Sequence changes in a nanobody modeled against a LysR substrate-binding domain

Target, a LysR substrate-binding domain-containing protein from Pseudomonadota: MRLHPQIKIHISLTDSLVSLIDDHIDLAIRMGRLQSSSLVSRKLCDLQRLIVAAPSYVARFGTPATPQDLAAHNCLEWQGDHDQLNHWKFNIDGAEVEFIAQGNFRSSNGLTLFAMCTEGVGVMRMAEHMALPAIRAGRLVRLLTAFEPRDQTAIHALFRPERRLLPRVRNFVDYLAALFQHPPWLADE

Starting nanobody (VHH), numbered sequentially along the chain: QVQLVESGGGLVQAGGSLRLSCAASGSIISTGTHGWYRQAPGKERELVAAITIMGRTKYADSVKGRFTISRDNAKNTVYLQMNSLKPEDTAVYYCNFKHLFRWLSSGDERDYWGKGTPVTVSS

Co-folded model of the target and the binder:
Amino acid sequence: MRLHPQIKIHISLTDSLVSLIDDHIDLAIRMGRLQSSSLVSRKLCDLQRLIVAAPSYVARFGTPATPQDLAAHNCLEWQGDHDQLNHWKFNIDGAEVEFIAQGNFRSSNGLTLFAMCTEGVGVMRMAEHMALPAIRAGRLVRLLTAFEPRDQTAIHALFRPERRLLPRVRNFVDYLAALFQHPPWLADE
Amino acid sequence: QVQLVESGGGLVQAGGSLRLSCAASGSIISTGTHGWYRQAPGKERELVAAITIMGRTKYADSVKGRFTISRDNAKNTVYLQMNSLKPEDTAVYYCNFKHLFRWLSSGDERDYWGKGTPVTVSS
Repeated sequence: MRLHPQIKIHISLTDSLVSLIDDHIDLAIRMGRLQSSSLVSRKLCDLQRLIVAAPSYVARFGTPATPQDLAAHNCLEWQGDHDQLNHWKFNIDGAEVEFIAQGNFRSSNGLTLFAMCTEGVGVMRMAEHMALPAIRAGRLVRLLTAFEPRDQTAIHALFRPERRLLPRVRNFVDYLAALFQHPPWLADE
Repeated sequence: QVQLVESGGGLVQAGGSLRLSCAASGSIISTGTHGWYRQAPGKERELVAAITIMGRTKYADSVKGRFTISRDNAKNTVYLQMNSLKPEDTAVYYCNFKHLFRWLSSGDERDYWGKGTPVTVSS
């Protein structure tokens, strides 16, 4: 039997802070915007967010032609500490626009929002690692593609400064960085 | 261009009721979210209630069940019915309007604020 890895890993899918010190964690993977902290960060890749809905939703309620049309659609909402995720950004003729998503369903659980989106409940702004496989499978359609901005969201490796020089931490971060040059959700490319 | 004018504030005894009104003097009120905020002395401004273009409402936990926000699009007016008032509800109450869209590179203002109407709840 091989010895257990000496690295504790935490994966965060939100902007919520996790204390590495209190959890005995050497390395964390975060998806979202970085907050100011004493942690060292290394960007692994960008992560685009897409506007999507089920084919059944658009068949029933129509396809929005512009971001302004979203005011008449059921936009799935994040609840609680993720409220900034309800601010959907678009590029309209070179100008940056922010839309506040409003609808009849909200959750703090991303898998629940994904399930509701694929069941045709509403429109969602969904991270590409979830959206692209579902689009390829025909469960979701990509909307408003002409208005997509470059996504500023990224996946980061976070670690305590005193762990930066540990060879096992460095080697694992380098391995992750290489892996994320070809993200698994883009595998059919 | 859009002006928000609050009315209906004043002095009331604990347990009493007040109805605040916010009249808009411009763009159609149904193009965004209306809210009531309050600021007590020494505290930050906080959301009290909001109503979306779809008519859905949101309330601060401290007022839920006692306050009701409503909207009359024909009169371009938003109301806050405040029942079972408590001394801790004492604050200046501000009407707010937010457009659903904000043009981040232009002078378009997404937020509009009234001047505020004071509410004092005596024990």

All structures were computed, and every effect on binding is a prediction drawn from them rather than a measurement.

Step 1. Introducing p.Arg56Asn + p.Arg102Leu + p.Arg110Lys decreased predicted affinity, so the starting design remained the reference. In the reference, CDR2 Arg56 hydrogen-bonded to the backbone of target Gly103. In CDR3, Arg102 paired its backbone with that of target Glu98, while Arg110 formed a salt bridge to the same glutamate and lay against target Ile100. The variant could not be placed reliably on the target. Arginine's reach and multiple hydrogen-bond donors may have mattered, but the three changes could not be separated.

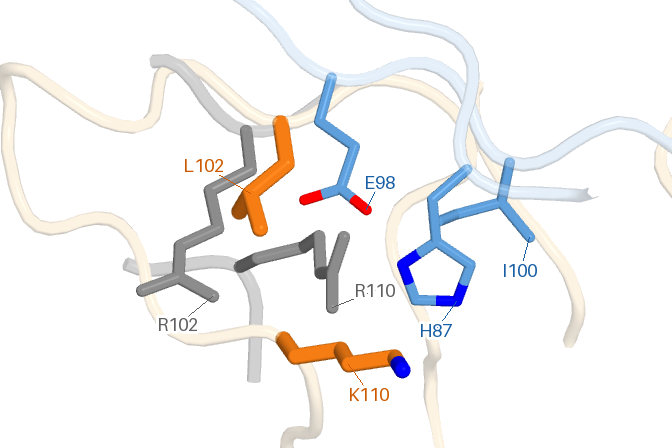
Close-up of p.Arg102Leu + p.Arg110Lys with target His87, Glu98 and Ile100, showing old side chains in gray, new ones in orange and target residues in blue. These views use one predicted model apiece and draw its polar contacts as dashes; a bond that most other predictions lack is treated as absent in the text.

Step 2. The combination p.Arg56Pro + p.Leu100Glu was predicted to be deleterious and was discarded. CDR3 Leu100 had rested against target Ala71, Phe99 and Gln102, with a main-chain hydrogen bond to target Ile100. No dependable binding geometry emerged for the variant. Glutamate would put a charge on a largely nonpolar patch, and proline could not reproduce the bond from Arg56 to target Gly103; either could have contributed.

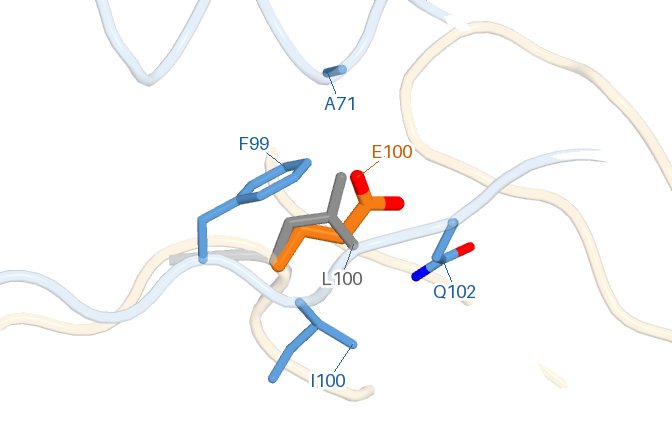
Close-up of p.Leu100Glu with target Ala71, Phe99, Ile100 and Gln102.

Step 3. With p.Leu104Pro + p.Ser105Lys, predicted affinity was lower, and the reference stood. CDR3 Leu104 had lain against target Glu96 and Glu98 and shared a backbone hydrogen bond with the former, whereas Ser105 only grazed target Ala95 and Glu96. The variant's position on the target was uncertain. Proline lacks an amide hydrogen and restricts the backbone, so it plausibly disturbed pairing with the target strand, although the lysine may also have played a part.

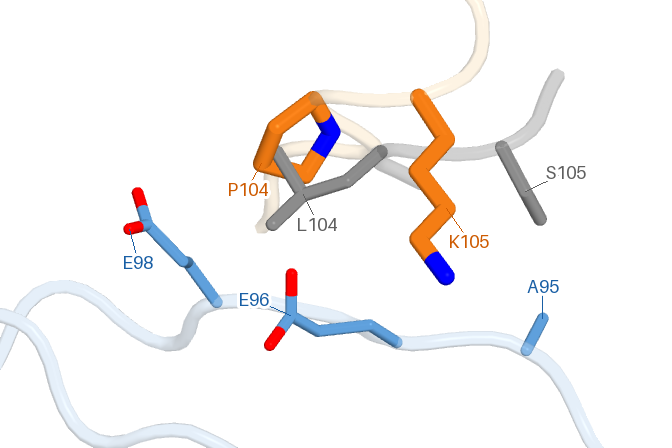
Close-up of p.Leu104Pro + p.Ser105Lys with target Ala95, Glu96 and Glu98.

Step 4. Predicted affinity increased with p.Trp103Arg + p.Ser105Asp, and this variant became the reference. CDR3 Trp103 had covered target Ile92, Ala95 and Val97, whereas Arg103 only brushed target Ala95, Glu96 and Val97. Asp105 remained as peripheral as the serine. Elsewhere, binder Leu104 gained contact with target Lys89, and binder Leu100 lost its packing with target Ala71. Arginine may have suited the acidic target strand, but it formed no salt bridge, and the contacts did not clearly explain the gain.

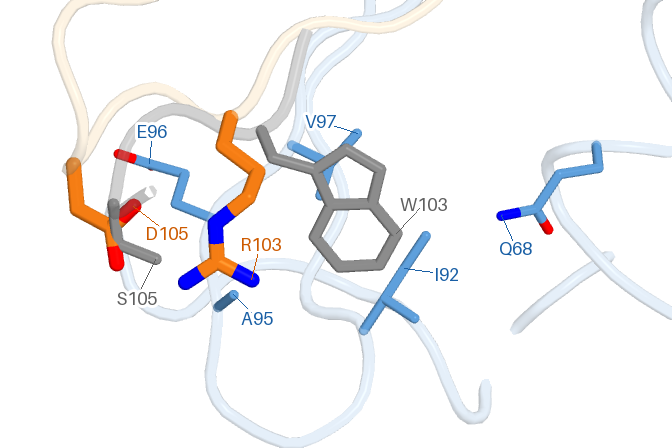
Close-up of p.Trp103Arg + p.Ser105Asp with target Gln68, Ile92, Ala95, Glu96 and Val97.

Step 5. The single change p.Ser106Val was predicted to be neutral and was not adopted at this step. Neither serine nor valine at this CDR3 position made a persistent contact with the target, consistent with a tolerant site outside the interface. Binder Arg56 came close to the like-charged target Arg106, with no evident net effect.

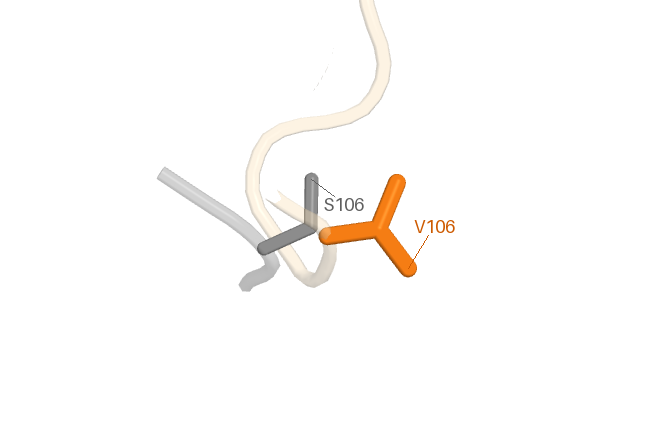
Close-up of p.Ser106Val, with no target residue near enough to be drawn.

Step 6. For p.Thr31Leu + p.Met54Leu, predicted affinity decreased, leaving the step 4 design as the reference. CDR1 Thr31 had made no lasting target contact, and CDR2 Met54 had only skimmed target Ala71, Ala72 and His73. The variant yielded no trustworthy model of the complex, and such marginal contacts did not account for the decrease.

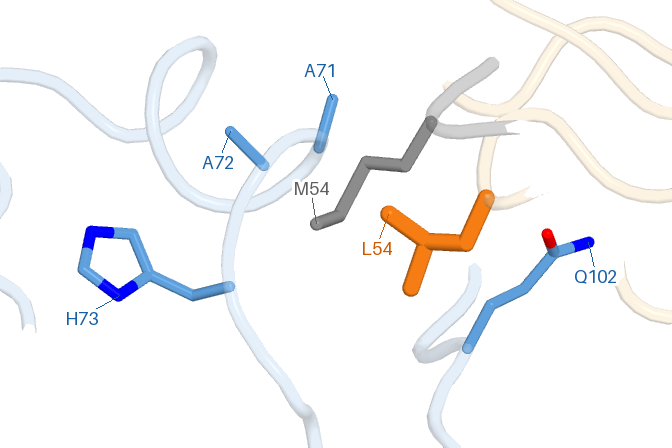
Close-up of p.Met54Leu with target Ala71, Ala72, His73 and Gln102.

Step 7. Predicted affinity was much higher with p.Thr31Leu + p.Ile53Thr, and both changes were carried forward. CDR2 Ile53 had made only glancing contact with target Ala71; Thr53 sat against that helical residue and hydrogen-bonded to its backbone. Leu31 reached lightly to target Gln68 and Ala71, while binder Thr33 lost its hydrogen bond to target Gln102. Threonine retains the branched shape of isoleucine but adds a hydroxyl, which probably helped anchor CDR2. Neither change was tested alone, however.

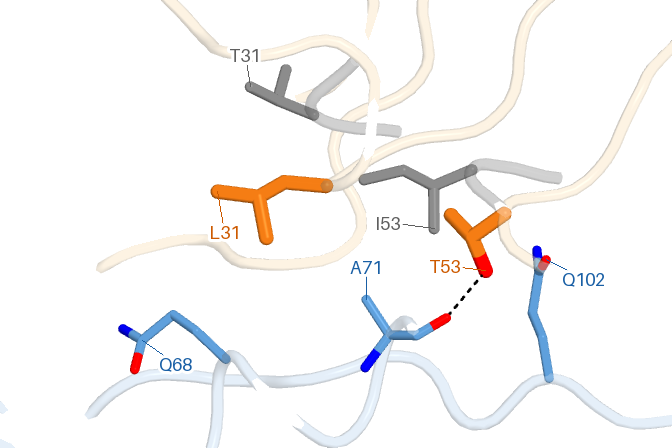
Close-up of p.Ile53Thr + p.Thr31Leu with target Gln68, Ala71 and Gln102.

Step 8. The changes p.Leu31Ile + p.Met54Tyr + p.Phe101Leu were together predicted to be strongly deleterious, and the step 7 design was kept. Ile31 lay more firmly against target Gln68, and Tyr54 contacted target Ala71 and Ala72, where methionine had contacted Ala72 and His73. In CDR3, Leu101 preserved the phenylalanine's contacts with target Gln68, Val97 and Phe99 but no longer reached target Pro67. Binder Thr53 also lost both its hydrogen bond and its packing with target Ala71. Poorer filling by Leu101 and displacement of CDR2 by the bulky tyrosine were both possible causes.

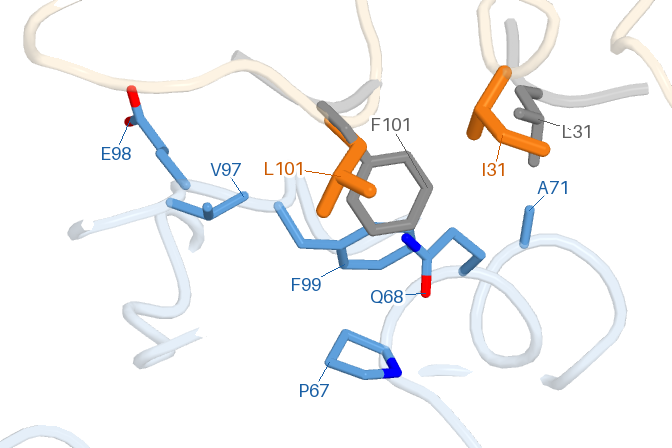
Close-up of p.Phe101Leu + p.Leu31Ile with target Pro67, Gln68, Ala71, Val97, Glu98 and Phe99.

Step 9. On its own, p.Ser30Asp greatly decreased predicted affinity and was rejected. CDR1 Ser30 had been in faint contact with target Ala71, and Asp30 made no stable contact. The larger losses were in CDR2, where Thr53 gave up its hydrogen bond and packing with target Ala71, and Met54 lost target His73. This suggested that the serine acted indirectly, helping to position the neighboring loop.

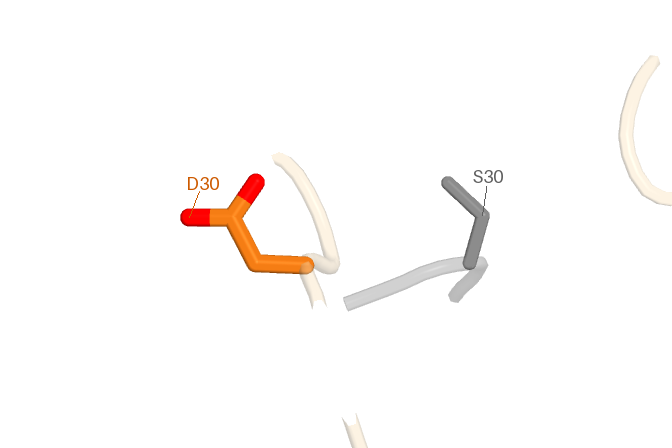
Close-up of p.Ser30Asp, with the previous binder superposed on the new pose and no target residue near enough to be drawn.

Step 10. Predicted affinity was lower after p.Leu104Phe, so leucine was retained. Phe104 kept the backbone hydrogen bond and side-chain contact with target Glu96 but lost the leucine's contacts with target Lys89 and Glu98. The branched leucine apparently fitted among the aliphatic portions of these charged side chains better than a rigid ring did.

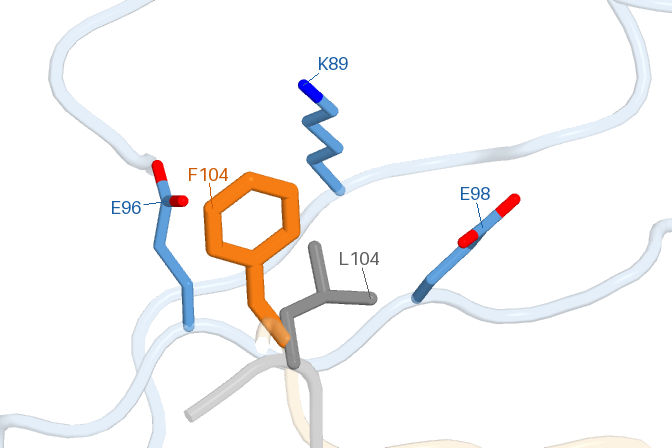
Close-up of p.Leu104Phe with target Lys89, Glu96 and Glu98.

Step 11. The change p.Phe101Asp was predicted to be highly deleterious, and the reference was unchanged. Phe101 had bridged target Pro67 and Gln68 in the helix and target Val97 and Phe99 in the strand. With aspartate, no reliable complex was obtained. A short, charged side chain would leave this mostly hydrophobic site unfilled and be costly to bury. Together with step 8, this pointed to a preference for a large nonpolar ring.

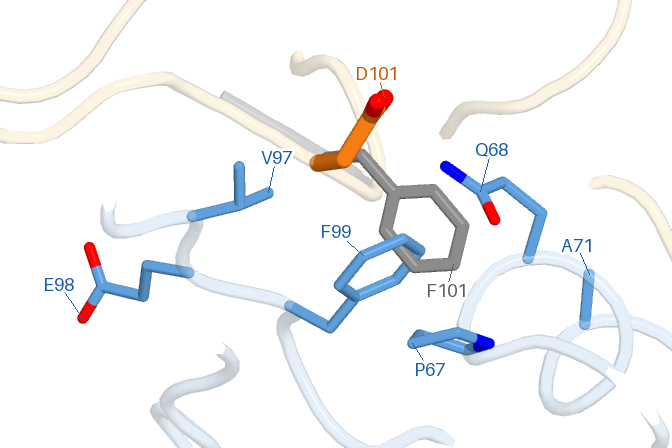
Close-up of p.Phe101Asp with target Pro67, Gln68, Ala71, Val97, Glu98 and Phe99.

Step 12. Combining p.Met54Leu + p.Ser106Val + p.Asp108Glu increased predicted affinity and gave a new reference. Leu54 kept the methionine's contacts with target Ala72 and His73 and added target Asn74. CDR3 positions 106 and 108 had no consistent target contact before or after. Leu54 was thus a plausible contributor, though its effect was not isolated. It had accompanied a decrease in step 6, so any benefit may have depended on context, such as the presence of Thr53.

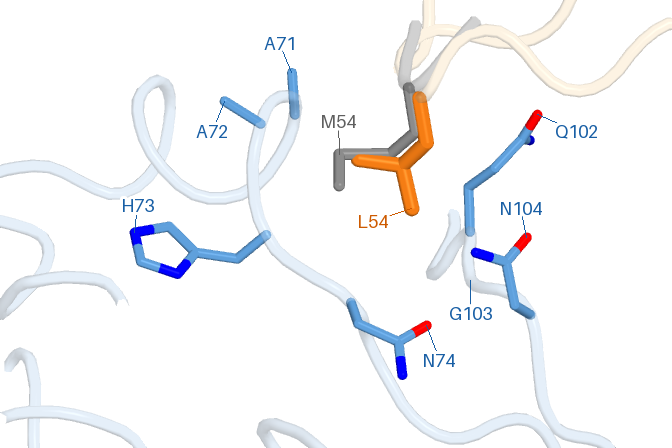
Close-up of p.Met54Leu with target Ala71, Ala72, His73, Asn74, Gln102, Gly103 and Asn104.

Step 13. With p.Ser30Phe + p.Arg102Asn + p.Arg110Val, predicted affinity decreased sharply, and the step 12 design remained the reference. Both arginines had formed salt bridges with target Glu98; Arg102 also paired with its backbone, and Arg110 leaned on target Ile100. The variant could not be positioned with confidence. Neutral replacements could not supply those salt bridges, but phenylalanine also added bulk at the sensitive position 30, so the cause remained ambiguous.

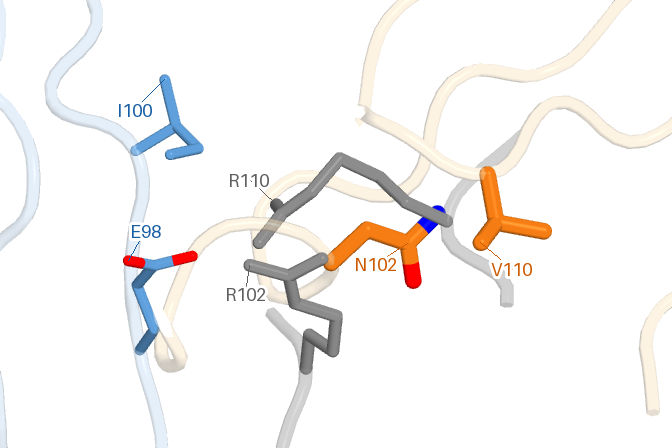
Close-up of p.Arg102Asn + p.Arg110Val with target Glu98 and Ile100, the variant superposed on the earlier design's pose.

Step 14. The pair p.Ser30Gly + p.Asp105Lys gave a much lower predicted affinity and was not retained. Gly30 still grazed target Ala71, and Lys105 touched target Glu96 lightly but no longer Ala95. Binder Thr33 regained its hydrogen bond to target Gln102, and binder Leu100 gained packing with target Ile100 and Gln102. However, Thr53 lost its bond to target Ala71, and Leu54 lost target His73. The resemblance to step 9 suggested that removing Ser30 again unsettled CDR2, although an effect of Lys105 could not be excluded.

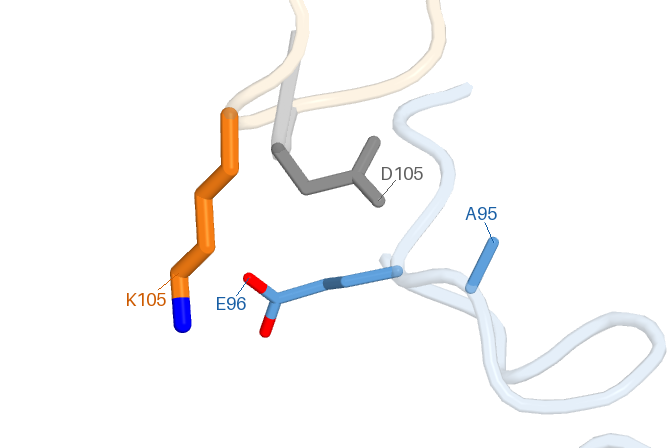
Close-up of p.Asp105Lys with target Ala95 and Glu96.

Step 15. The change p.Lys98Phe was predicted to be beneficial and was adopted. CDR3 Lys98 had made no sustained target contact, whereas Phe98 settled against target Ile100. Binder Leu100 gained packing with target Gln102, and binder Arg110 added a hydrogen bond to the backbone of target Glu98. Contacts from binder Thr52 to target Gln102 and from binder Leu100 to target Ala71 were lost. Covering the hydrophobic isoleucine with an aromatic ring probably outweighed these losses.

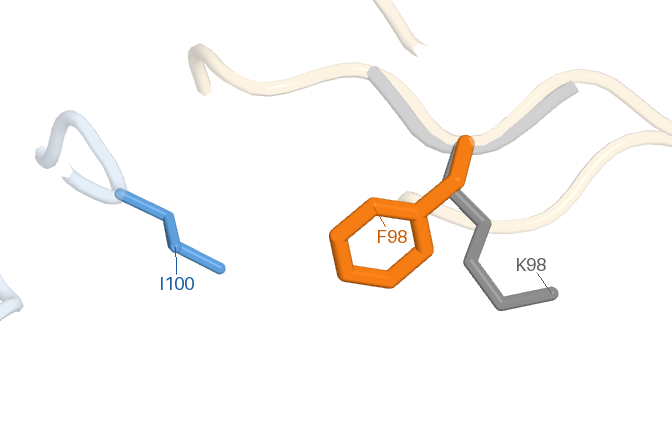
Close-up of p.Lys98Phe with target Ile100.

The step 15 design was the best overall, with a confidently modeled interface and a predicted affinity far higher than that of the start. It carried p.Thr31Leu + p.Ile53Thr + p.Met54Leu + p.Lys98Phe + p.Trp103Arg + p.Ser105Asp + p.Ser106Val + p.Asp108Glu.

Final nanobody: QVQLVESGGGLVQAGGSLRLSCAASGSIISLGTHGWYRQAPGKERELVAAITTLGRTKYADSVKGRFTISRDNAKNTVYLQMNSLKPEDTAVYYCNFFHLFRRLDVGEERDYWGKGTPVTVSS

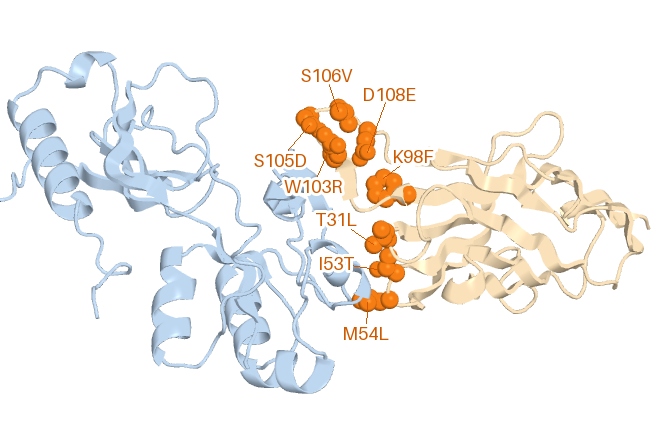
The whole final complex, with the target in pale blue, the binder in pale orange and side chains differing from the start as orange spheres.

Overall, the predictions favored a CDR3 whose backbone at positions 100, 102 and 104 paired with target Ile100, Glu98 and Glu96. Nonpolar side chains supported this pairing: binder Phe98 on target Ile100, Leu100 against target Phe99, Phe101 between the target helix and strand, and Leu104 among target Lys89, Glu96 and Glu98. Binder Arg102 and Arg110 complemented the charge of target Glu98, and Arg56 reached the backbone of target Gly103, although none was varied alone. Position 103 did not need an aromatic ring, and position 106 accepted serine or valine.

At the target helix, the models favored a small hydroxyl-bearing residue at binder position 53, bonded to the backbone of target Ala71. It was flanked by Leu31 on target Gln68 and Leu54 on target Ala72 and His73, and apparently supported by Ser30. The predictions argued most directly against aspartate at binder positions 30 or 101 and phenylalanine at 104. On evidence from combined changes, they also disfavored other replacements of Ser30, glutamate at 100, proline at 104, removal of the arginines facing target Glu98, and changes that broke the hydrogen bond from Thr53 to target Ala71.